Engineer: What surface does this antibody Fv cover on its target, an ester cyclase from Acetobacteraceae?

The target sequence is: MSPAEEANAAAIRAFYAELWEQGDLSRLPALMHEEVAFQGTFGQVMRGHDAFAAYVRSVRLAFSEYRCDVRDLLAQDDRVAARVGFSGRHEAGPFLDFPPTGRNLTWEGVGFFRLEAGRIRHLWVMGDMLGLLGQLKG

The starting design is: VH: QVQLQESGPGLVKPSQTLSLTCSFSGFSLSRLDSAVGWIRQPSGKGLEWLAHITSLDLKYYNPSLKSRLTISKDTSKNQVSLKITSVTAADTAVYFCAHLNVFMPAFDYWGQGTLVTVSS VL: DIQMTQSTSSLSASVGDRVTITCRASQSVTDALNWYQQKPGKAVKLLIYYADVLYSGVPSRFSGSGSGTDYTLTISSLQQEDFATYFCQQSLTVYFTFGQGTKLEIK

Co-folded model of the target and the binder:
């Protein structure tokens, strides 16, 4: 990998570790472009820091012991693809319009990132929805 | 462009069942990020959430009215229906349907509302 | 049920004024709070979600703030078109509840 590709890979690992797993939203301006666009598994679209930060807060509110594990990652040019495992106990808030189930949920997803100057400009994600919904339904 | 439109009977007699239909375009209830809800407003009063239904056919009802409410969807017709049994004058209101984005969550698009009067 | 209270049912202000509208929840809603605008004869519009996030297309003179049980909608410089009724709504639970509304009248 080029130095730029190595930096992009490190930025995506930091995105999952710092922003999602640790919940350190103060890192958001260093990791994400001001006009970042997020397209999620369910077709949801969010733009900018404030909308994305609210999304992170709402997801993390729903879970205790929330974890993100980057299981595979490929970087080429200005793009990164990452396979990520997620887990948490669903006990405090709604998730996918399900009231707290009390269950430990685990699911996997893939993110496709485009970066500009080392910051995320565009993020597309797709997750294992069939497995996740099966756990939510019990 | 997201649009929702309510249709209903206008006038309903006490003790009858009120039936409402929401027809929408610009989104589909086959998408997991979407739900449709019903909210009502008696004249000069505030907004009261009644029910909503998700793409997964999850249904939630206002606890104070739950025994009288039935919500259903027809995804192929882009329609959601609400029934309210045993109506009284207290059910006279403007009835709105609205799109619920389940990730905000918030009602981000609303219909114009339809007036239903319960009167002899 | 989480009860939402808007203690002021109506208020009057002049164009150009800074206006605040308050909303109190019966328990913490942890920023899961939305603000809506209703004008007579028009569809209800979402203004603010998750306490402080401005919805797309809403003028920047609108802002939200607060935490826990106490939340505020602010209009920094009131315009003629802001004459409306404003509602808060909690979204912490799937059993949504609204405040009673605050009618804003322009002098």
């Amino acid at each position: 990998m080029s130095p730029a590709e190595e930096a992009n890979a490190a930025a995506i690992r930091a995105f999952y570790a710092e922003l999602w797993e640790q919940g350190d939203l103060s890192r958001l301006p260093a990791l994400m472009h001001e006009e970042v666009a997020f397209q999620g598994t369910f077709g949801q679209v969010m733009r900018g820091h404030d909308a994305f930060a609210a999304y992170v807060r709402s997801v993390r509110l729903a879970f205790s012991e929330y974890r993100c594990d980057v299981r595979d990652l490929l970087a080429q040019d200005d793009r990164v693809a990452a396979r990520v495992g997620f887990s948490g106990r669903h006990e405090a808030g709604p998730f996918l319009d399900f009231p707290p189930t009390g269950r430990n949920l685990t699911w996997e997803g893939v993110g496709f990132f485009r970066l500009e100057a080392g910051r995320i400009r565009h993020l597309w994600v797709m997750g294992d929805m069939l497995g996740l919904l099966g756990q939510l339904k019990g | 462009q997201v649009q929702l439109q309510e249709s209903g009977p206008g006038l309903v007699k006490p003790s009858q069942t009120l039936s409402l239909t929401c027809s929408f375009s610009g989104f589909s209830l086959s998408r997991l990020d979407s739900a449709v809800g019903w909210i009502r407003q008696p004249s000069g009063k505030g907004l009261e959430w009644l029910a909503h239904i998700t793409s997964l056919d999850l249904k939630y009802y206002n606890p104070s009215l739950k025994s009288r409410l039935t919500i259903s969807k027809d995804t192929s017709k882009n329609q959601v229906s609400l029934k309210i049994t045993s109506v009284t004058a207290a059910d006279t209101a403007v009835y709105f349907c609205a799109h619920l984005n389940v990730f905000m969550p918030a009602f981000d698009y609303w219909g114009q509302g339809t007036l239903v009067t319960v009167s002899s | 049920d989480i009860q939402m209270t808007q203690s002021t049912s109506s208020l009057s202000a002049s164009v150009g004024d800074r206006v605040t509208i308050t909303c109190r929840a019966s328990q913490s809603v942890t920023d899961a709070l939305n603000w809506y605008q209703q004008k007579p004869g028009k569809a209800v519009k979402l203004l603010i979600y998750y306490a402080d996030v401005l919805y797309s297309g809403v003028p920047s003179r609108f802002s939200g703030s607060g935490s826990g049980t106490d939340y505020t909608l602010t209009i920094s410089s009131l315009q003629q078109e802001d004459f409306a009724t404003y509602f808060c709504q909690q979204s912490l639970t799937v059993y949504f509840t609204f405040g009673q509304g605050t009618k804003l009248e322009i002098k």

Analyst: It covers a helix bearing Tyr55, Arg57 and Leu61, a stretch around Phe42, and a loop where acidic Asp97 sits among nonpolar Leu96, Phe98 and Pro99. I label antibody residues heavy-chain or light-chain, numbered sequentially along each chain; unlabelled residues are the target's. Every structure is computed, and each effect on binding comes from a calculated interface score rather than an experiment.

Engineer: The first candidate combines heavy-chain R31K in CDR-H1 and F103Y in CDR-H3. What happens?

Analyst: Heavy-chain Arg31 hydrogen-bonds to the Gly43 backbone, and heavy-chain Phe103 nestles against Phe42, Gln44, Tyr55 and Leu96. The pair is far inferior by the score, with no reliable binding pose. Lysine's shorter reach or tyrosine's added hydroxyl could be responsible.

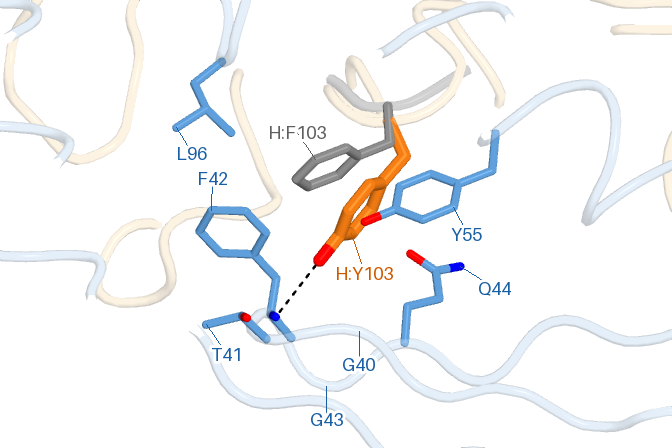
Heavy-chain F103Y near Phe42, Tyr55 and Leu96, with the old side chain gray, the new one orange and target residues blue. Here and below, any dashes link polar atoms that lie close in one sampled model; a bond that most other predictions lack is treated as absent in the text.

Engineer: What about heavy-chain L58H with F103M?

Analyst: Heavy-chain Leu58, in CDR-H2, touches Phe98, while heavy-chain Phe103 occupies the patch just described. The predicted loss is large. Histidine still meets Phe98, but methionine keeps only Phe42 and Tyr55, and heavy-chain Arg31 loses its hydrogen bond. A flexible chain may fill this patch less well than a ring, though neither substitution is isolated.

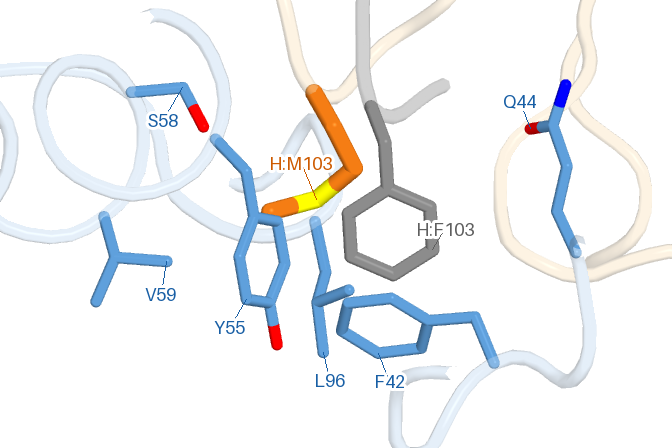
Heavy-chain F103M beside Phe42, Gln44, Tyr55 and Leu96.

Engineer: And heavy-chain V102K?

Analyst: This CDR-H3 valine rests against Asp97. Lysine is predicted to impair binding severely, and the complex becomes uncertain. Despite the nearby acid, the spot probably suits a compact nonpolar group better than a long charged one.

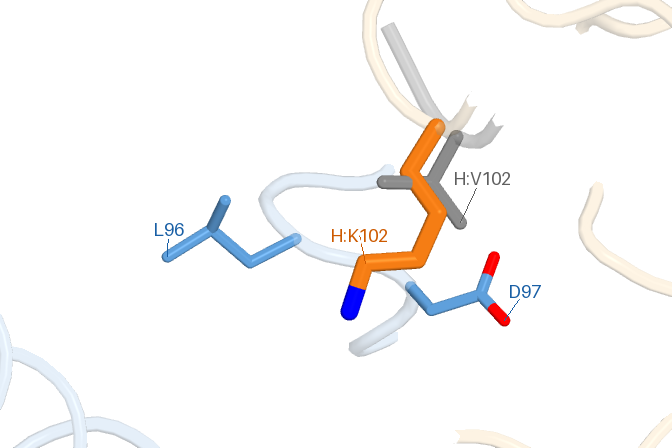
Heavy-chain V102K beside Leu96 and Asp97.

Engineer: How do heavy-chain H52Y and L56Y fare together?

Analyst: In CDR-H2, the histidine hydrogen-bonds to Asp97, and the leucine touches Phe98 and Leu133. This candidate underperforms badly in silico. There is no dependable structure to interpret, but either larger ring might crowd the target loop.

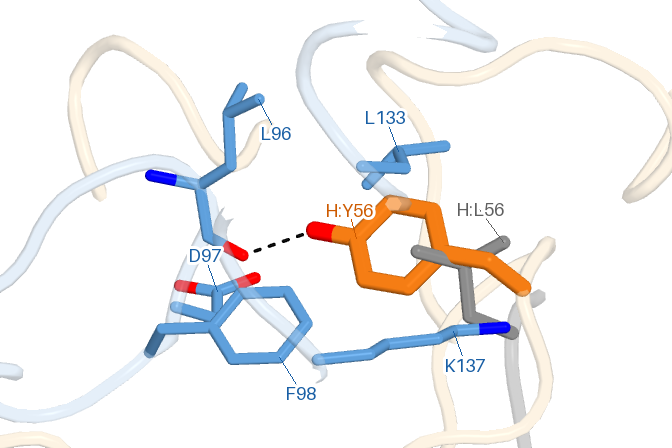
Heavy-chain L56Y near Phe98 and Leu133.

Engineer: What does heavy-chain T54F do?

Analyst: The threonine, also in CDR-H2, lies against Asp97. Replacing it brings a large predicted loss and leaves the antibody's placement unclear. A bulky hydrophobic ring plausibly fits poorly beside that carboxylate.

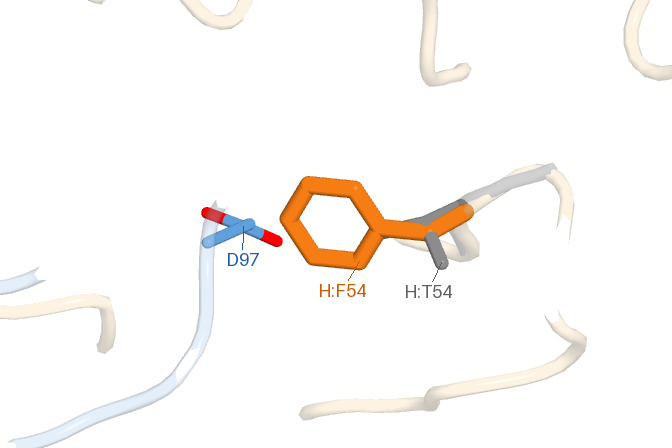
Heavy-chain T54F beside Asp97, with the variant laid onto the earlier design's pose.

Engineer: And light-chain V94Y, in CDR-L3?

Analyst: That valine touches Asp97 and Pro99. By the score, tyrosine is far inferior to the starting design, which remains the best design so far. No trustworthy pose emerges; perhaps the ring lacks room against the loop.

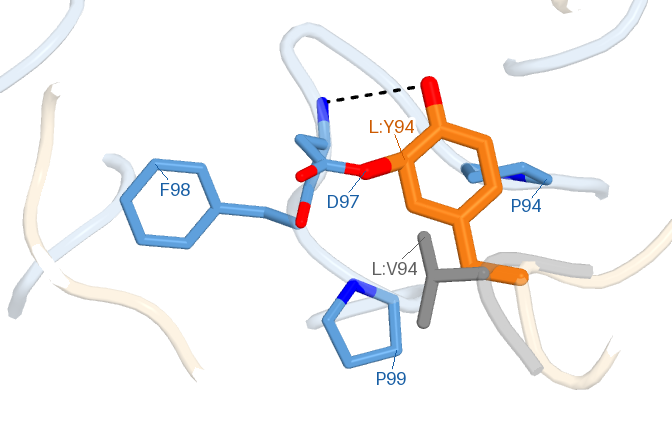
Light-chain V94Y near Asp97 and Pro99.

Engineer: What comes of heavy-chain V102I?

Analyst: The valine's contact is with Asp97. Isoleucine is predicted to improve binding, and it is carried forward. It keeps Asp97 and also reaches Leu96, suggesting that one extra carbon fills a small hydrophobic gap.

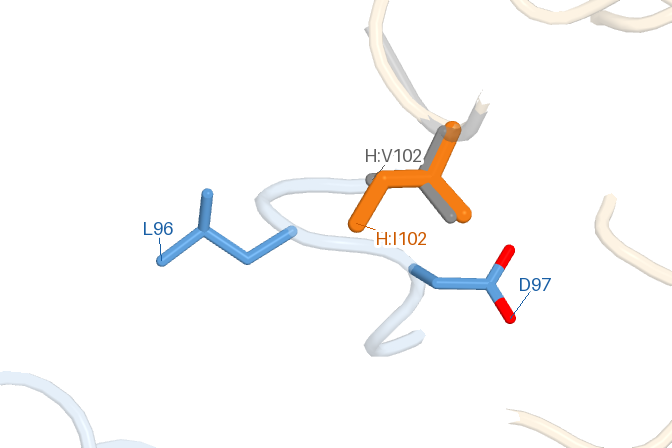
Heavy-chain V102I beside Leu96 and Asp97.

Engineer: How about light-chain T30E?

Analyst: This CDR-L1 threonine leans on Leu61. Glutamate underperforms the best design so far in silico. It still touches Leu61 but gains no polar partner, so its charge may be costly beside a nonpolar side chain.

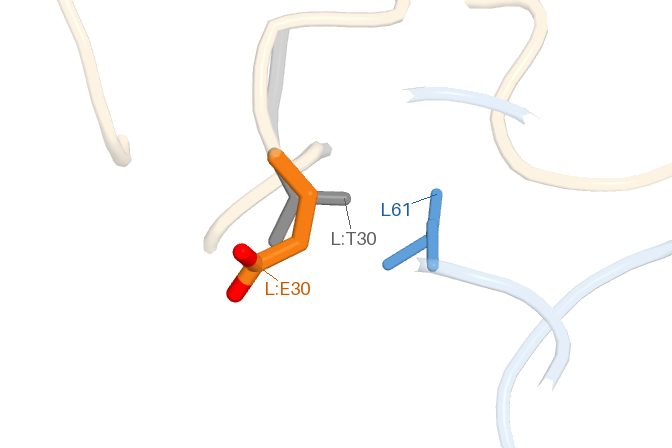
Light-chain T30E beside Leu61.

Engineer: Suppose light-chain T30G comes with V94R?

Analyst: At this stage the threonine touches Leu61 and the valine touches Asp97. The result is a predicted loss. Neither replacement holds a steady contact, and heavy-chain Tyr60 leaves Pro99, although heavy-chain Leu58 picks up Asp97. Lost packing is a likely cause, but I cannot divide it between the substitutions.

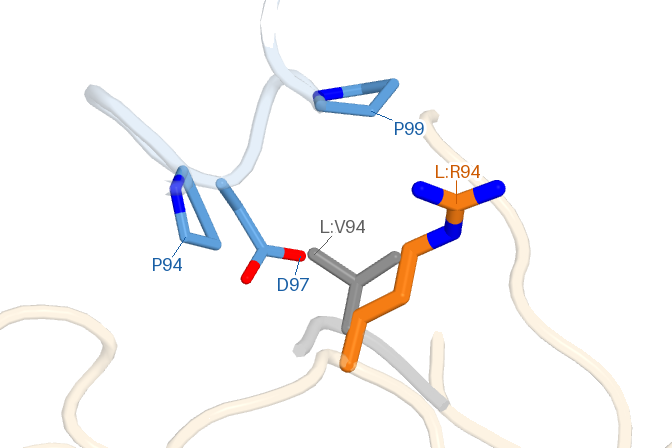
Light-chain V94R near Pro94, Asp97 and Pro99.

Engineer: And light-chain T30R?

Analyst: Again the threonine starts with only Leu61. Arginine is superior by the score and is kept. It retains that packing and hydrogen-bonds to the backbones of Leu61 and Ala92. Elsewhere, the heavy-chain Phe103 backbone bonds to Ser58, and light-chain Leu92 settles against Leu61. Arginine probably helps by donating hydrogen bonds to distant carbonyls, which glutamate and glycine cannot do.

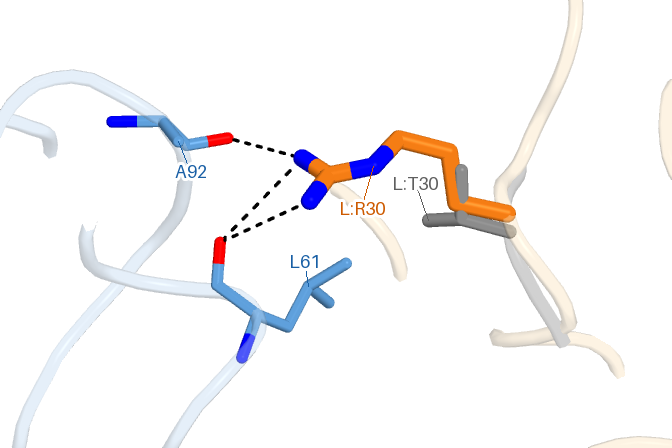
Light-chain T30R with Leu61 and Ala92.

Engineer: What follows from heavy-chain I102Y?

Analyst: The isoleucine sits against Leu96 and Asp97. Tyrosine is predicted to impair binding. It touches the same residues, so the contacts alone do not explain this; a branched aliphatic shape may simply fit better.

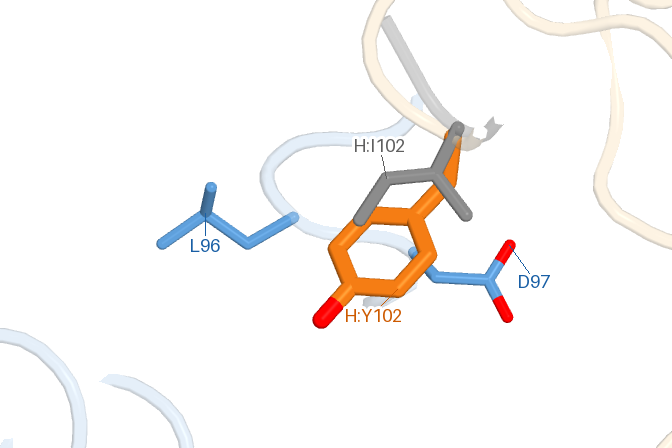
Heavy-chain I102Y beside Leu96 and Asp97.

Engineer: How does heavy-chain D33T compare?

Analyst: This CDR-H1 aspartate only grazes Phe42, Gly43 and Gln44. The score is about level, so aspartate stays. Threonine rests on Phe42, but heavy-chain Arg31 stops packing against Gly43 and heavy-chain Phe103 loses its backbone bond to Ser58. These shifts may cancel.

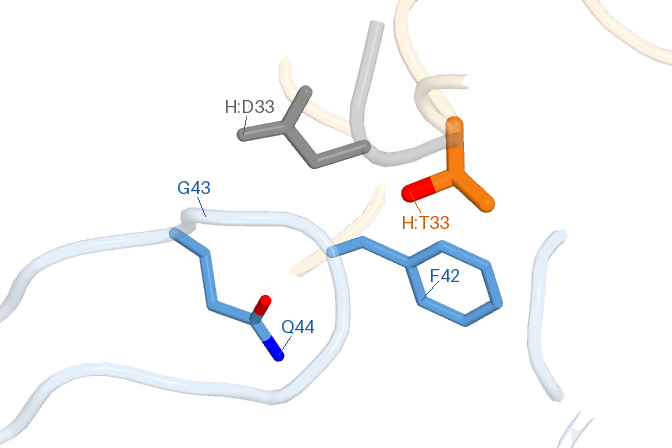
Heavy-chain D33T near Phe42, Gly43 and Gln44.

Engineer: What about heavy-chain P105R with light-chain V53T?

Analyst: The CDR-H3 proline has no lasting target contact, and the CDR-L2 valine touches Asp50. This candidate outperforms the best design so far in silico, and both substitutions are retained. Arginine lies against Pro94 and forms a salt bridge with Asp97, while threonine hydrogen-bonds to Arg57. Each gives a charged target residue a polar partner, so either could contribute.

Other contacts shift too. Light-chain Ala32 meets Leu61, light-chain Tyr50 gains a backbone bond to Arg57, and heavy-chain Phe103 trades its Ser58 bond for packing. Heavy-chain Leu56 leaves Leu133, and heavy-chain Arg31 loses its packing against Gly43.

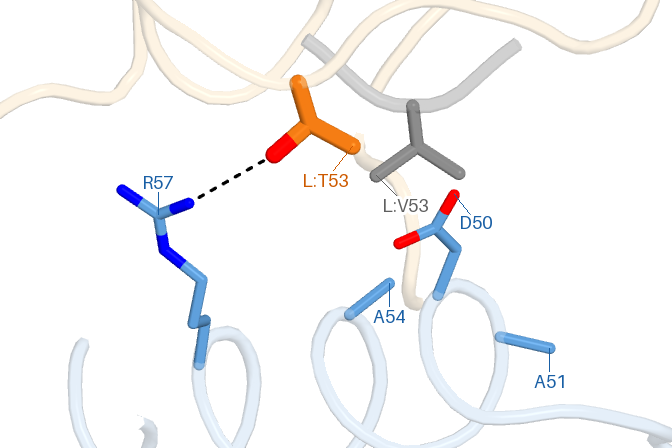
Light-chain V53T near Asp50, Ala54 and Arg57.

Engineer: And heavy-chain L32I?

Analyst: This CDR-H1 leucine now touches Phe42. Predicted binding is essentially unchanged, and leucine stays. Isoleucine adds Leu96 and Met129, so touching more residues need not mean a better fit.

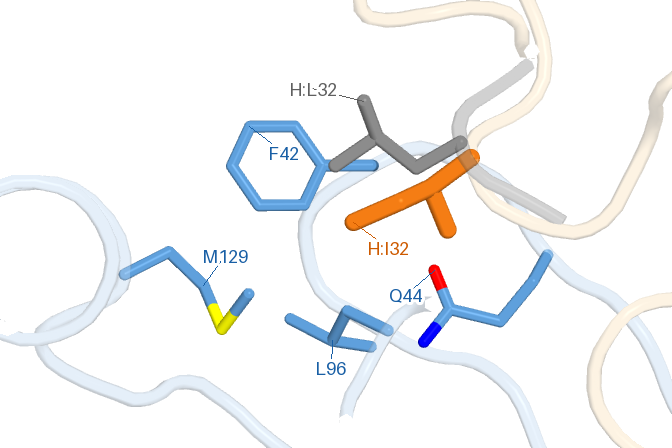
Heavy-chain L32I among Phe42, Leu96 and Met129.

Engineer: What do heavy-chain R31Q and D33H do together?

Analyst: The arginine bonds to the Gly43 backbone, while the aspartate brushes Phe42 and Gln44. The candidate roughly ties in silico and is not adopted. Glutamine rests against Gln44, and histidine skims Gln44 and Met46. The Gly43 bond therefore looks replaceable, at least in this combination.

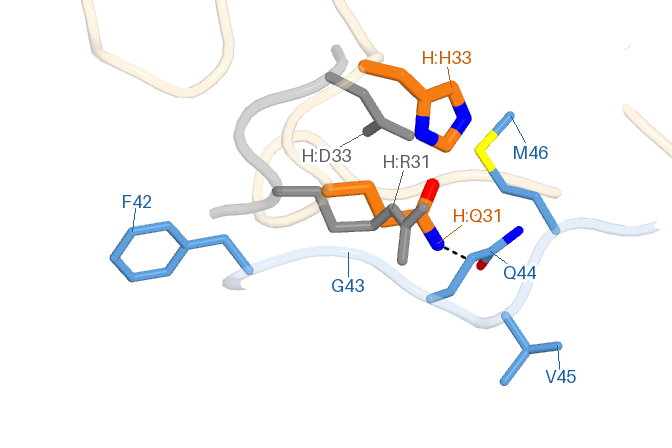
Heavy-chain R31Q and D33H near Gly43, Gln44 and Met46.

Engineer: How about light-chain T93S?

Analyst: This CDR-L3 threonine makes no persistent contact with the target. The score hardly moves, so threonine remains. Serine makes none either, which presumably explains why the missing methyl matters little.

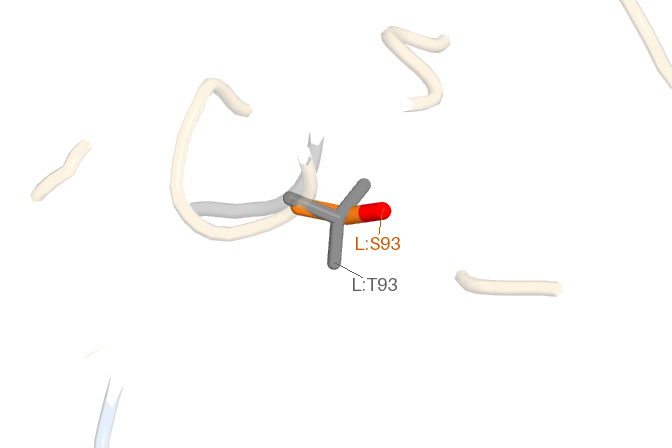
Light-chain T93S, with no target residue close enough to draw.

Engineer: And light-chain A32V with D52T?

Analyst: The CDR-L1 alanine touches Leu61, and the CDR-L2 aspartate forms a salt bridge with Arg57. There is no clear predicted gain or loss, and neither is kept. Valine still meets Leu61, but threonine is disengaged. Light-chain Arg30 also loses its Leu61 packing, and light-chain Tyr50 and Thr53 lose hydrogen bonds to Ser58 and Arg57, respectively. The contacts do not explain the level outcome.

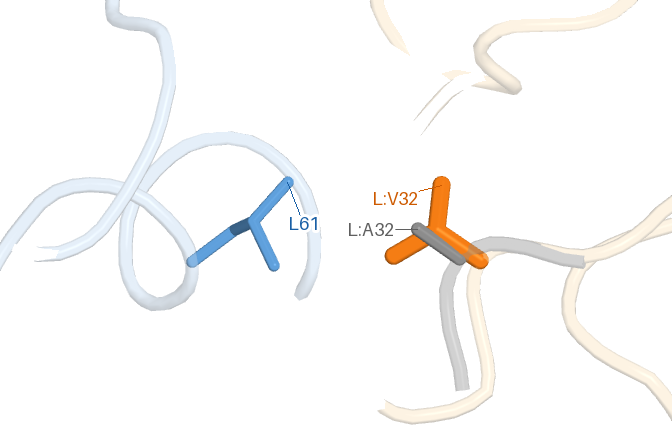
Light-chain A32V beside Leu61.

Engineer: Which design is best overall?

Analyst: The one carrying heavy-chain V102I and P105R with light-chain T30R and V53T. It is far superior to the start by the score, and its interface is confidently modelled.

Its sequence is: VH: QVQLQESGPGLVKPSQTLSLTCSFSGFSLSRLDSAVGWIRQPSGKGLEWLAHITSLDLKYYNPSLKSRLTISKDTSKNQVSLKITSVTAADTAVYFCAHLNIFMRAFDYWGQGTLVTVSS VL: DIQMTQSTSSLSASVGDRVTITCRASQSVRDALNWYQQKPGKAVKLLIYYADTLYSGVPSRFSGSGSGTDYTLTISSLQQEDFATYFCQQSLTVYFTFGQGTKLEIK

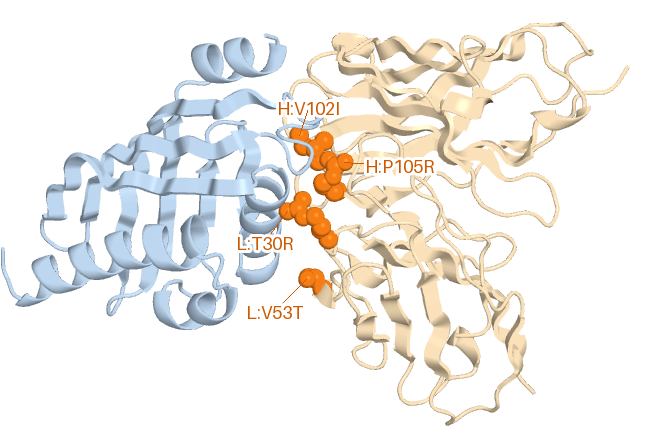
The whole final complex, with the target pale blue, the binder pale orange and side chains that differ from the start as orange spheres.

Engineer: What does this target want from a binder, then?

Analyst: The predictions favor a close fit around Asp97. Heavy-chain His52 and Tyr60 supply hydrogen bonds, heavy-chain Arg105 supplies the opposite charge, and heavy-chain Leu56 and Leu58 cover neighbouring Phe98. Compact side chains suit heavy-chain 54 and light-chain 94, and isoleucine suits heavy-chain 102. Heavy-chain Phe103 is the favored occupant of the Phe42 and Tyr55 patch, although its replacements appear only in pairs.

Along the helix, they favor a long hydrogen-bond donor at light-chain 30, reaching the Leu61 and Ala92 backbones. Light-chain Tyr50, Asp52 and Thr53 offer polar partners to Arg57, though that salt bridge appears dispensable and the threonine's benefit cannot be separated from that of heavy-chain Arg105. Heavy-chain 31 to 33 and light-chain 93 tolerate several substitutions without gain.

The predictions argue against aromatic rings at heavy-chain 54 and 102 or light-chain 94, lysine at heavy-chain 102, and glutamate at light-chain 30. A charged side chain seems useful only where it has both room to fit and a partner within reach.